# How a nanobody grips an ester cyclase: swaps across the interface

## The starting design and how it sits

The target is an ester cyclase from Ktedonobacterales, and the sequence shown may be one domain of it. The binder is a nanobody of 124 residues, numbered sequentially along the chain shown. Every structure here was computed, and each effect on binding is likewise a model's prediction, not a laboratory measurement.

Target sequence: MKKSELVRLLYEEVLNKGRLELLDELFAAQFVDHSTPEQPCGPAGVRQYIEELRRGFPDLRVVVEDVITEGEKLVVRTTWQGTHLGLYEGHEPDGRQALRSMIQIFVVRDGRLSEEWNEGEGLLDS

Starting binder sequence: DVQLVESGGGLVHPGGSLRLSCAASGRISDSYLMGWFRQAPGKDREFVAAIFWSDGSAYYADSVQGRFTISRDNDKNSVYLQMNSLKPEDTAVYYCAAEDLLRPYDDDDGFSYWGRGTQVTVSS

This is the structural model for those sequences.
Amino acid sequence: MKKSELVRLLYEEVLNKGRLELLDELFAAQFVDHSTPEQPCGPAGVRQYIEELRRGFPDLRVVVEDVITEGEKLVVRTTWQGTHLGLYEGHEPDGRQALRSMIQIFVVRDGRLSEEWNEGEGLLDS
Amino acid sequence: DVQLVESGGGLVHPGGSLRLSCAASGRISDSYLMGWFRQAPGKDREFVAAIFWSDGSAYYADSVQGRFTISRDNDKNSVYLQMNSLKPEDTAVYYCAAEDLLRPYDDDDGFSYWGRGTQVTVSS
């Protein structure tokens, strides 16, 4: 799968629309998020993370601001927004609206996302 | 601009029920999130419930889950809060609030439109 299609499906279809059935074709079975070492490997860990995120912020919207590619690296700068309407990271919903910037660095192998590093504040960080 | 007017508050015994109404004036479109917040004396305003105007999906604070129901009526441009099994700790001023989710976010976290509030008192 081309990097541009990986970006479109991950952000527009999975994160923004909740199409979690797509995760198995986007992520390698041994996918690792190095910035979240406690996350289970592969699509199962990604599913868990996105389910928790969308439970907390059911109107979650991610806007892709920049896409940069170099070799097997894919770098995506994004803006994340939502309303805290469900339990998230042990915090009960308080109805606040959040806006955060994030940079995600992926390694792409065999047309799938294989590794990630990310930088940015979490949606409930002050 | 959207103007919001709450009604239906009052005094009720523990275990009782009340239904709050919020009439909106002005345009409410599918991009809106409507909600209820409450504030007890000496406490911060807290989230109670919210509903997406587009599809009616509803969300609740843990303290009211299973006891309160938020709903909307497109034809009457109105939002309701059915409050059952009321407890003394539900005593507060209840505020209707609205936000257009297509509005660009700024540094202020929260809803842009607020009503004046309606008092709910749960007392023996």

The nanobody sat against two target strands, one running through Q81, G82 and T83 and the other from G95 to R100, and against nearby loops holding P58, D59, L85 and E92 to D94. From CDR1, L33 rested on T83 and L85. From CDR2, F52 covered P58, D59 and L85, while Y59 lay against P58 and L85. Two framework aromatics joined them: F47 met L85, P93, D94 and G95, and F37 met G95. The binder's D62 lay against the target's E92, an uneasy pairing of like charges. In CDR3, Y105 touched Q81, Q97 and L99. Close by, the same loop carried four aspartates in a row, D106 to D109.

## Y59, L33 and Y105 against the loops and strands

The first candidate carried Y59I and G110Q. In the starting design, Y59 in CDR2 lay against the target's P58 and L85, and G110 in CDR3 made only a slight contact with Q97. After these swaps, the binder was predicted to bind far more loosely. The model reached no dependable placement, so the new contacts cannot be read. Isoleucine is greasy but lacks tyrosine's aromatic ring, which may have mattered beside P58, though G110Q could share the blame. The starting design remained the running best.

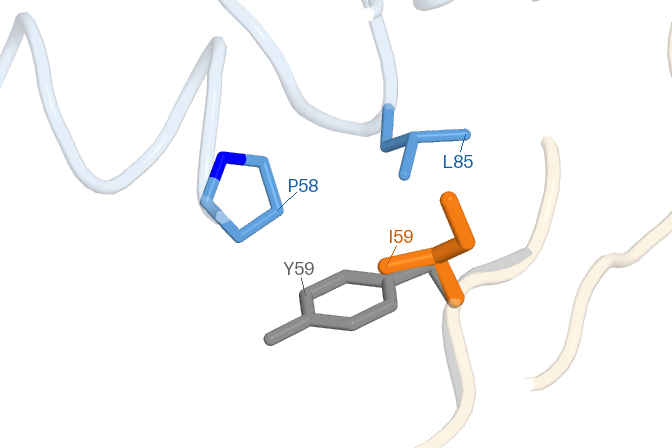
Close-up of Y59I laid onto the earlier design's pose, with the old side chain in gray, the new one in orange and the target's P58 and L85 in blue. Each close-up shows one of several predicted models, with close polar atoms joined by dashes; the description keeps to bonds found in a majority of the models.

The second candidate combined L33P in CDR1 with Y105F in CDR3. L33 had rested on T83 and L85, and Y105 on Q81, Q97 and L99. With both swaps, the overall complex seemed, by prediction, much more loosely bound, and the running best was kept. Again no trustworthy pose emerged. Phenylalanine differs from tyrosine only in lacking the hydroxyl, whereas proline restricts the backbone, so the CDR1 swap may have been the more disruptive. The pair does not settle it.

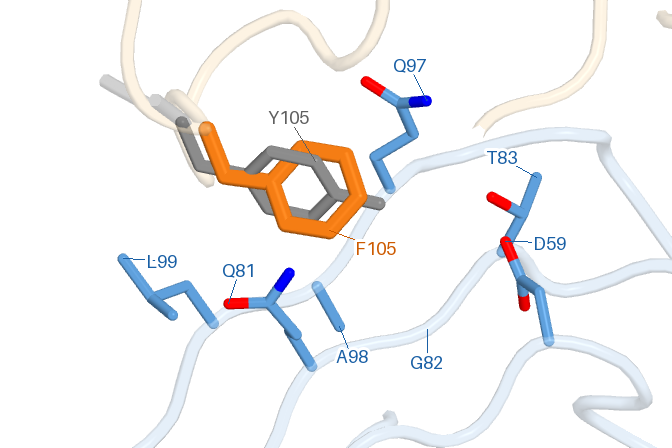
Close-up of Y105F, with the target's D59, Q81, G82, T83, Q97, A98 and L99 drawn.

For the third candidate, a change was made to the binder at two aromatic positions: Y59M and Y105N. The tyrosines being replaced were the one against P58 and L85 and the one against Q81, Q97 and L99. The predicted outcome for binding was a large decline, and the design was set aside. The model could not place this binder reliably either. Both swaps removed an aromatic ring, a plausible reason for the loss, but their separate shares are unknown.

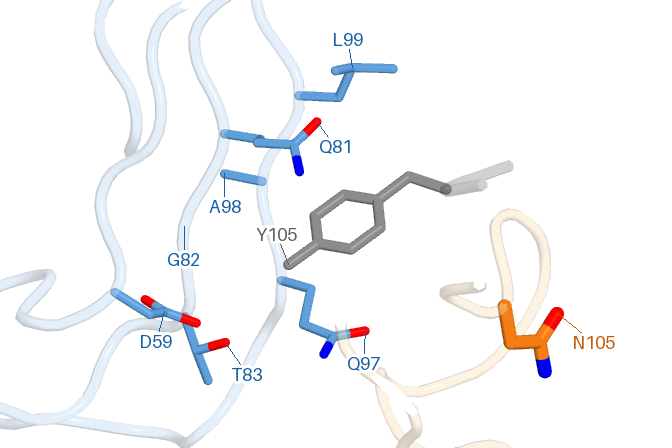
Close-up of Y105N laid onto the earlier design's pose, with the target's D59, Q81, G82, T83, Q97, A98 and L99 drawn.

The fourth candidate kept Y105 and paired Y59M with F111Y. Y59 had its usual contacts with P58 and L85, while F111, late in CDR3, only grazed G95. The Y59M and F111Y form of the binder was predicted to grip the target far less tightly, so the starting design still led. No firm pose was available to show why. Methionine is flexible and nonpolar, perhaps a poor stand-in for a flat aromatic ring, but F111Y was present too.

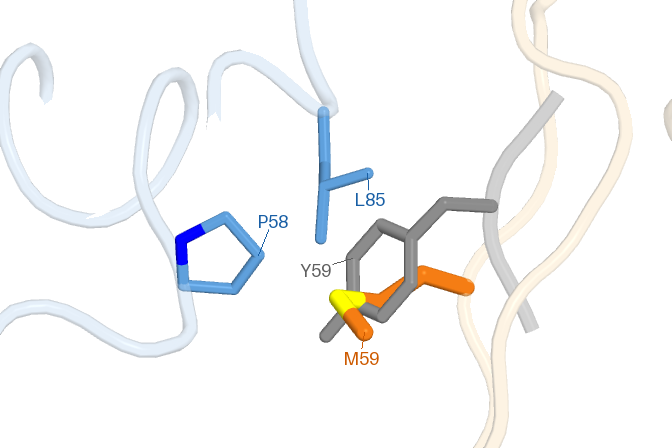
Close-up of Y59M, with the target's P58 and L85 drawn.

## The edges of CDR2 and CDR3, and L33 in CDR1

The fifth candidate had A50G and D109W. A50, in CDR2, made a slight contact with L85, and D109, in CDR3, a slight one with Q97. With these swaps made, recognition of the target was predicted to deteriorate, and the running best did not change. G50 lost its touch on the target, yet W109 lay firmly against Q97 and L99. The contacts do not explain the decline: a larger aromatic surface at 109 was evidently not enough to offset whatever else was lost.

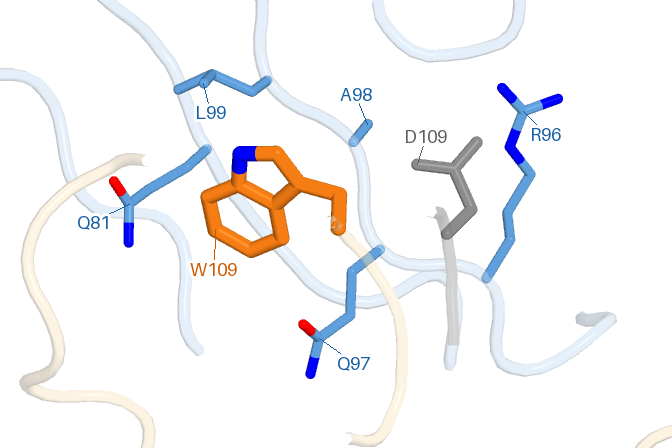
Close-up of D109W, with the target's Q81, R96, Q97, A98 and L99 drawn.

The sixth candidate joined L33A to F111I. L33 was the CDR1 residue resting on T83 and L85, and F111 the one grazing G95. In the presence of both swaps, binding to the target appeared strongly diminished in the prediction, and the candidate was not carried forward. It had no dependable pose. Alanine offers much less nonpolar surface than leucine, which would plausibly weaken the cover over L85, although F111I also removed an aromatic ring.

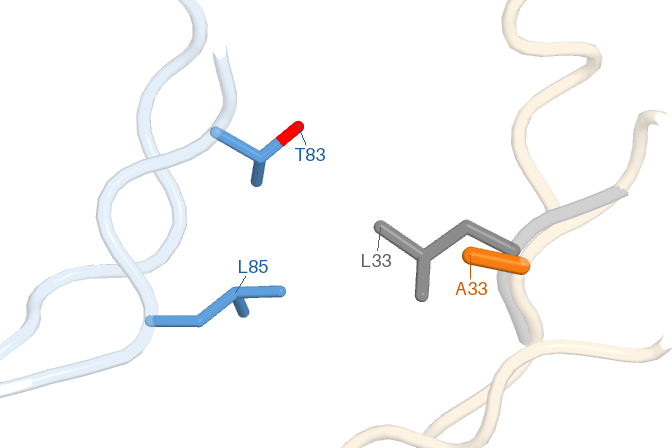
Close-up of L33A laid onto the earlier design's pose, with the target's T83 and L85 drawn.

The seventh candidate tested the same two positions with L33I and F111T. The old contacts were again T83 and L85 for L33, and G95, lightly, for F111. After the swaps, the binder was predicted to bind far more loosely, leaving the running best in place. No reliable contacts could be read. Isoleucine is as greasy as leucine and of equal size, so loss of nonpolar bulk at 33 cannot be the reason here. Either the side chain's shape or the polar, smaller T111 may be responsible.

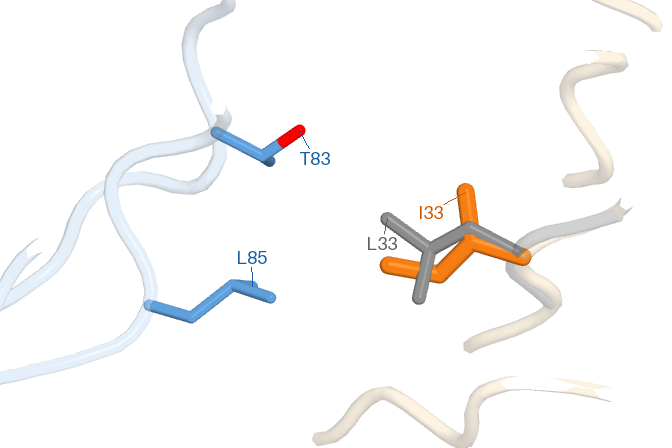
Close-up of L33I laid onto the earlier design's pose, with the target's T83 and L85 drawn.

## CDR2 and CDR3 on either side of the interface

The eighth candidate carried Y59H and Y105E. The first tyrosine touched P58 and L85, the second Q81, Q97 and L99. With the two swaps, the overall complex seemed more loosely bound in the prediction, so the starting design stayed in front. H59 kept both of its predecessor's contacts, but E105 had no steady contact with the target, and the binder's F47 no longer rested on G95. A charged glutamate is probably a poor replacement for an aromatic ring beside nonpolar L99.

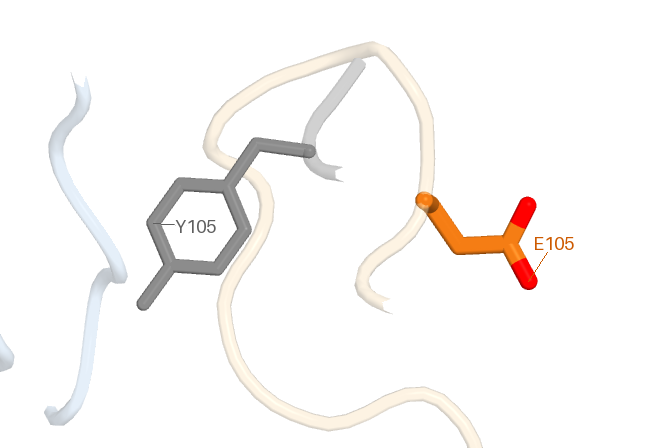
Close-up of Y105E, the old binder laid onto the new pose, with no target residue close enough to be drawn.

For the ninth candidate, a change was made to two neighbors in CDR3: P104G and Y105Q. P104 had no steady contact with the target, while Y105 had its three, with Q81, Q97 and L99. The predicted outcome for binding was a decline, and the running best held. G104 still reached nothing, and Q105 only brushed Q81 and Q97, with L99 left uncovered. Glutamine's lack of an aromatic surface is a likely contributor, though the flexibility of glycine next door may be another.

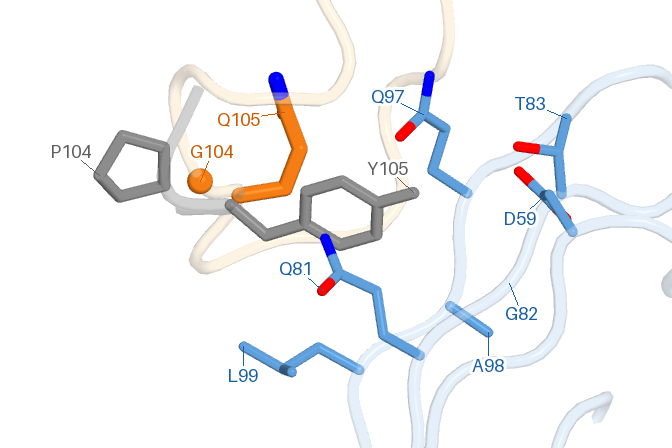
Close-up of P104G and Y105Q, with the target's D59, Q81, G82, T83, Q97, A98 and L99 drawn.

The tenth candidate returned to CDR2 with F52I and Y59G. F52 covered P58, D59 and L85, and Y59 touched P58 and L85. The F52I and Y59G form of the binder was predicted to grip the target less tightly, and it was not adopted. I52 kept all three contacts, but G59 merely brushed L85. Elsewhere, S57 gained P58 and D109 formed a salt bridge with the target's R96, while L33 lost L85 and Y105 lost Q81 and Q97. Glycine has no side chain with which to cover P58, a probable part of the loss.

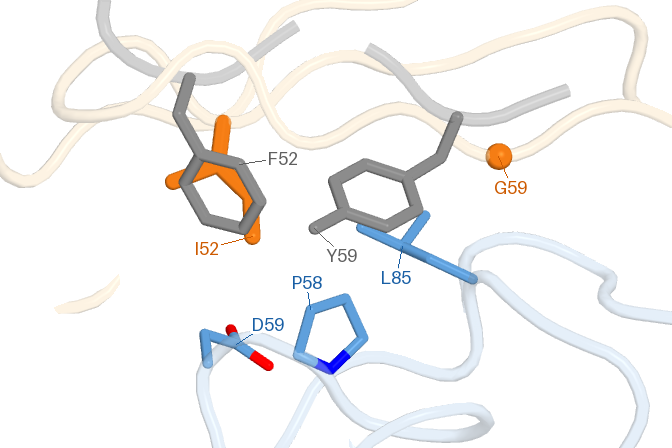
Close-up of F52I and Y59G, with the target's P58, D59 and L85 drawn.

## The acidic stretch of CDR3

The eleventh candidate changed two of the four consecutive aspartates, through D107K and D108R. Neither aspartate had a steady contact with the target. With these swaps made, recognition of the target was predicted to improve, and this design became the running best. K107 still touched nothing steadily, R108 lightly met Q97 and L99, and the binder's L101 now rested on D59. Such small contacts hardly account for the gain. Relief of the crowded negative charge in the loop is a reasonable guess.

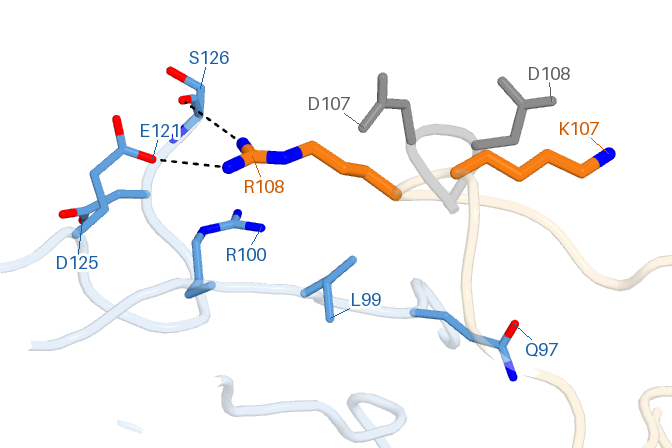
Close-up of D107K and D108R, the old binder laid onto the new pose, with the target's Q97, L99, R100, E121, D125 and S126 drawn.

The twelfth candidate built on that design with P104R and Y105Q. P104 had no steady contact, and Y105 now rested on Q81 and L99. In the presence of these swaps, binding to the target appeared enhanced in the prediction, and the candidate became the running best. R104 formed a salt bridge with D59, hydrogen bonds to Q81 and Q97, and contacts with G82. Q105 only grazed L99, while E99 gained a contact with Q97. Positive arginine opposite negative D59 is the likeliest source of the gain. Y105Q had been part of a weaker design beside G104, but the background differed, so the comparison is suggestive only.

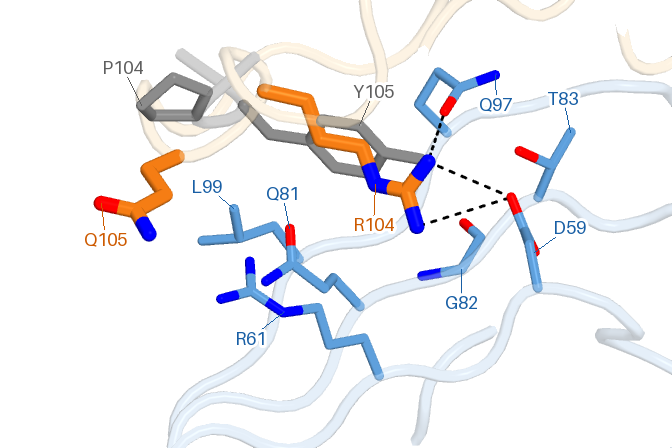
Close-up of P104R and Y105Q, with the target's D59, R61, Q81, G82, T83, Q97 and L99 drawn.

The thirteenth candidate added D106P and G110A. D106 had no steady contact with the target, and G110 touched Q97 only slightly. After the swaps, the binder was predicted to bind more tightly, and it took over as the running best. P106 rested on Q97 and L99, A110 kept the light touch on Q97, and D109 gained a backbone-to-backbone hydrogen bond with Q97. Replacing a charged side chain with a nonpolar one beside L99 probably helped, but the share owed to G110A is unknown.

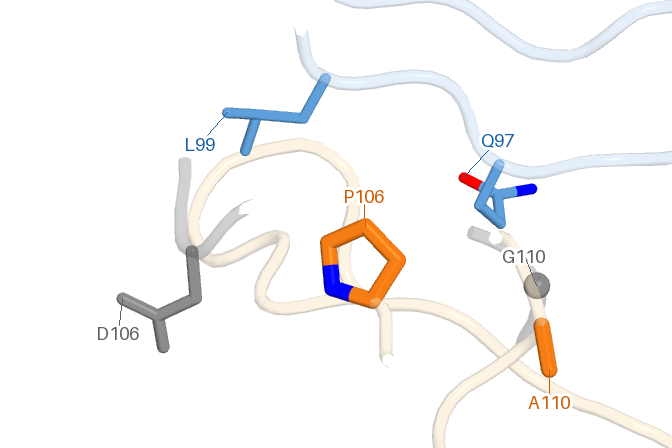
Close-up of D106P and G110A, the old binder laid onto the new pose, with the target's Q97 and L99 drawn.

## CDR3 across D59, Q81 and Q97

The fourteenth candidate had L101I and L102Y. L101 rested on D59, and L102 lightly touched R61. With both swaps, the overall complex seemed about as tightly bound in the prediction, so the running best was retained. I101 gave up its contact with D59 but made a hydrogen bond to R61 through its backbone. Y102 still only skimmed R61, and P106 lost L99. These gains and losses may simply have offset one another.

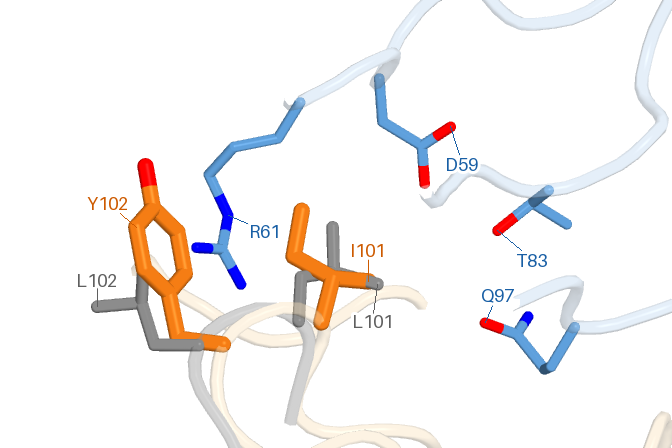
Close-up of L101I and L102Y, with the target's D59, R61, T83 and Q97 drawn.

For the fifteenth candidate, a change was made to the running best at two CDR3 positions: R104F and F111L. R104 held a salt bridge with D59, hydrogen bonds to T83 and Q97, and contacts with Q81 and G82. F111 now rested on T83 and Q97. The predicted outcome for binding was a large decline, and the swaps were dropped. F104 covered Q81, Q97, A98 and L99, but L111 kept only Q97. F52 gained P58, E99 lost Q97, and D109 lost its salt bridge with R100. Phenylalanine cannot pair with the charge on D59, a likely reason, with F111L as a possible accomplice.

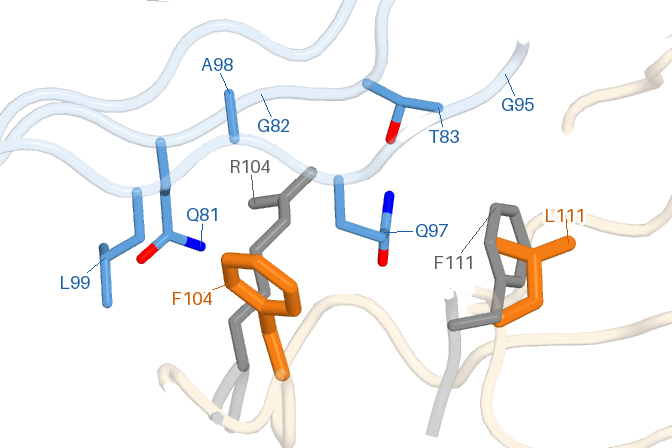
Close-up of R104F and F111L, with the target's Q81, G82, T83, G95, Q97, A98 and L99 drawn.

The sixteenth candidate carried R104G and R108D. R104 had the same salt bridge, hydrogen bonds and contacts as before, and R108 had no steady contact in this running best. The R104G and R108D form of the binder was predicted to grip the target far less tightly, so neither swap was kept. G104 touched nothing steadily. D108 formed a salt bridge with R100, but D109 lost its own to that residue, F37 lost G95 and E99 lost Q97. Removing arginine's charge and reach probably cost more than D108 returned.

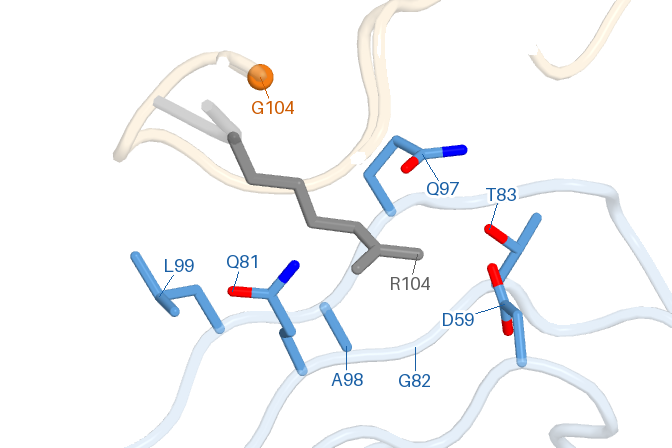
Close-up of R104G, with the target's D59, Q81, G82, T83, Q97, A98 and L99 drawn.

The seventeenth candidate brought in L101Q and P106W. L101 rested on D59, and P106 on Q97 and L99. With these swaps made, recognition of the target was predicted to deteriorate, and the running best stood. Q101 only skimmed D59 and Q81, while W106 held L99 but lost Q97. Tryptophan's greater bulk may have fitted poorly where the small proline had sat, though L101Q could also have contributed.

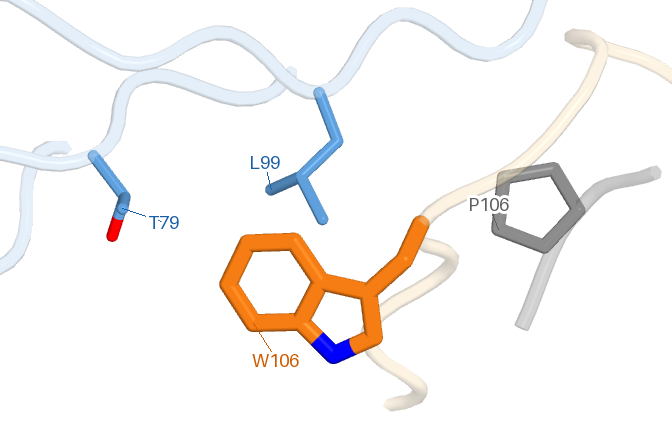
Close-up of P106W, the old binder laid onto the new pose, with the target's T79 and L99 drawn.

## The best design as a whole

The overall best was the thirteenth candidate, which joined D106P and G110A to the earlier D107K, D108R, P104R and Y105Q. It was predicted to bind far more tightly than the starting design, and its modelled interface was a confident one.

Final binder sequence: DVQLVESGGGLVHPGGSLRLSCAASGRISDSYLMGWFRQAPGKDREFVAAIFWSDGSAYYADSVQGRFTISRDNDKNSVYLQMNSLKPEDTAVYYCAAEDLLRRQPKRDAFSYWGRGTQVTVSS

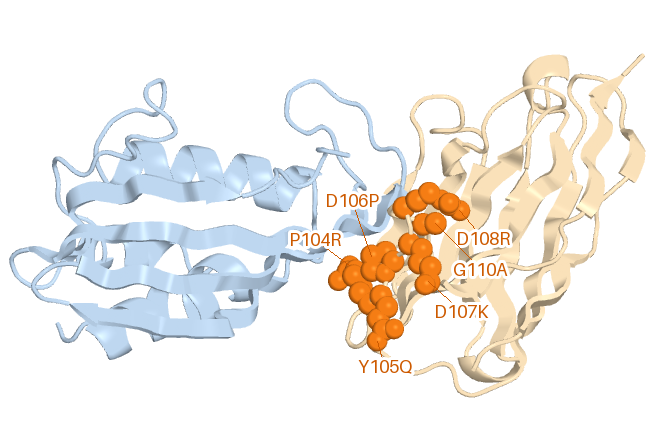
The whole final complex, with the target in pale blue, the binder in pale orange and the side chains that differ from the start shown as orange spheres.

## What this target wants from a binder

The predictions favor a nonpolar and aromatic base around P58, L85 and G95. There, L33, F37, F47, F52 and Y59 carry the contacts. Leucine at 33 and tyrosine at 59 are the safest choices: every replacement tried at either position came with a weaker prediction, though always alongside another swap. F52 was changed only together with Y59, and F37 and F47 were never changed, so their importance is inferred from contacts alone. D62, facing E92 with like charge, is an untested weak point.

Across the strands, the predictions favor a long, positively charged side chain at 104, where arginine can pair with D59 and reach Q81, T83 and Q97. Glycine and phenylalanine there both accompanied large losses from the final design. Position 105 seems to depend on its surroundings: glutamine was acceptable beside R104, but not beside G104. A compact nonpolar residue suits 106, next to L99, while leucine or isoleucine appears to serve at 101.

Charge deserves care residue by residue. Aspartate at 109 is worth keeping, since it pairs with R96 and R100 in the final model, and tryptophan there went with a decline. Lysine at 107 and arginine at 108 came with a gain, perhaps by thinning out the loop's negative charge. Phenylalanine at 111 also looks worth keeping, as every substitute appeared in a much weaker design, never alone.

What to avoid, then, is a bare glycine where a side chain must reach the target, a negative charge beside L99, and added bulk valued only for the surface it covers. W109 and F104 both made broad contacts in designs predicted to be weaker.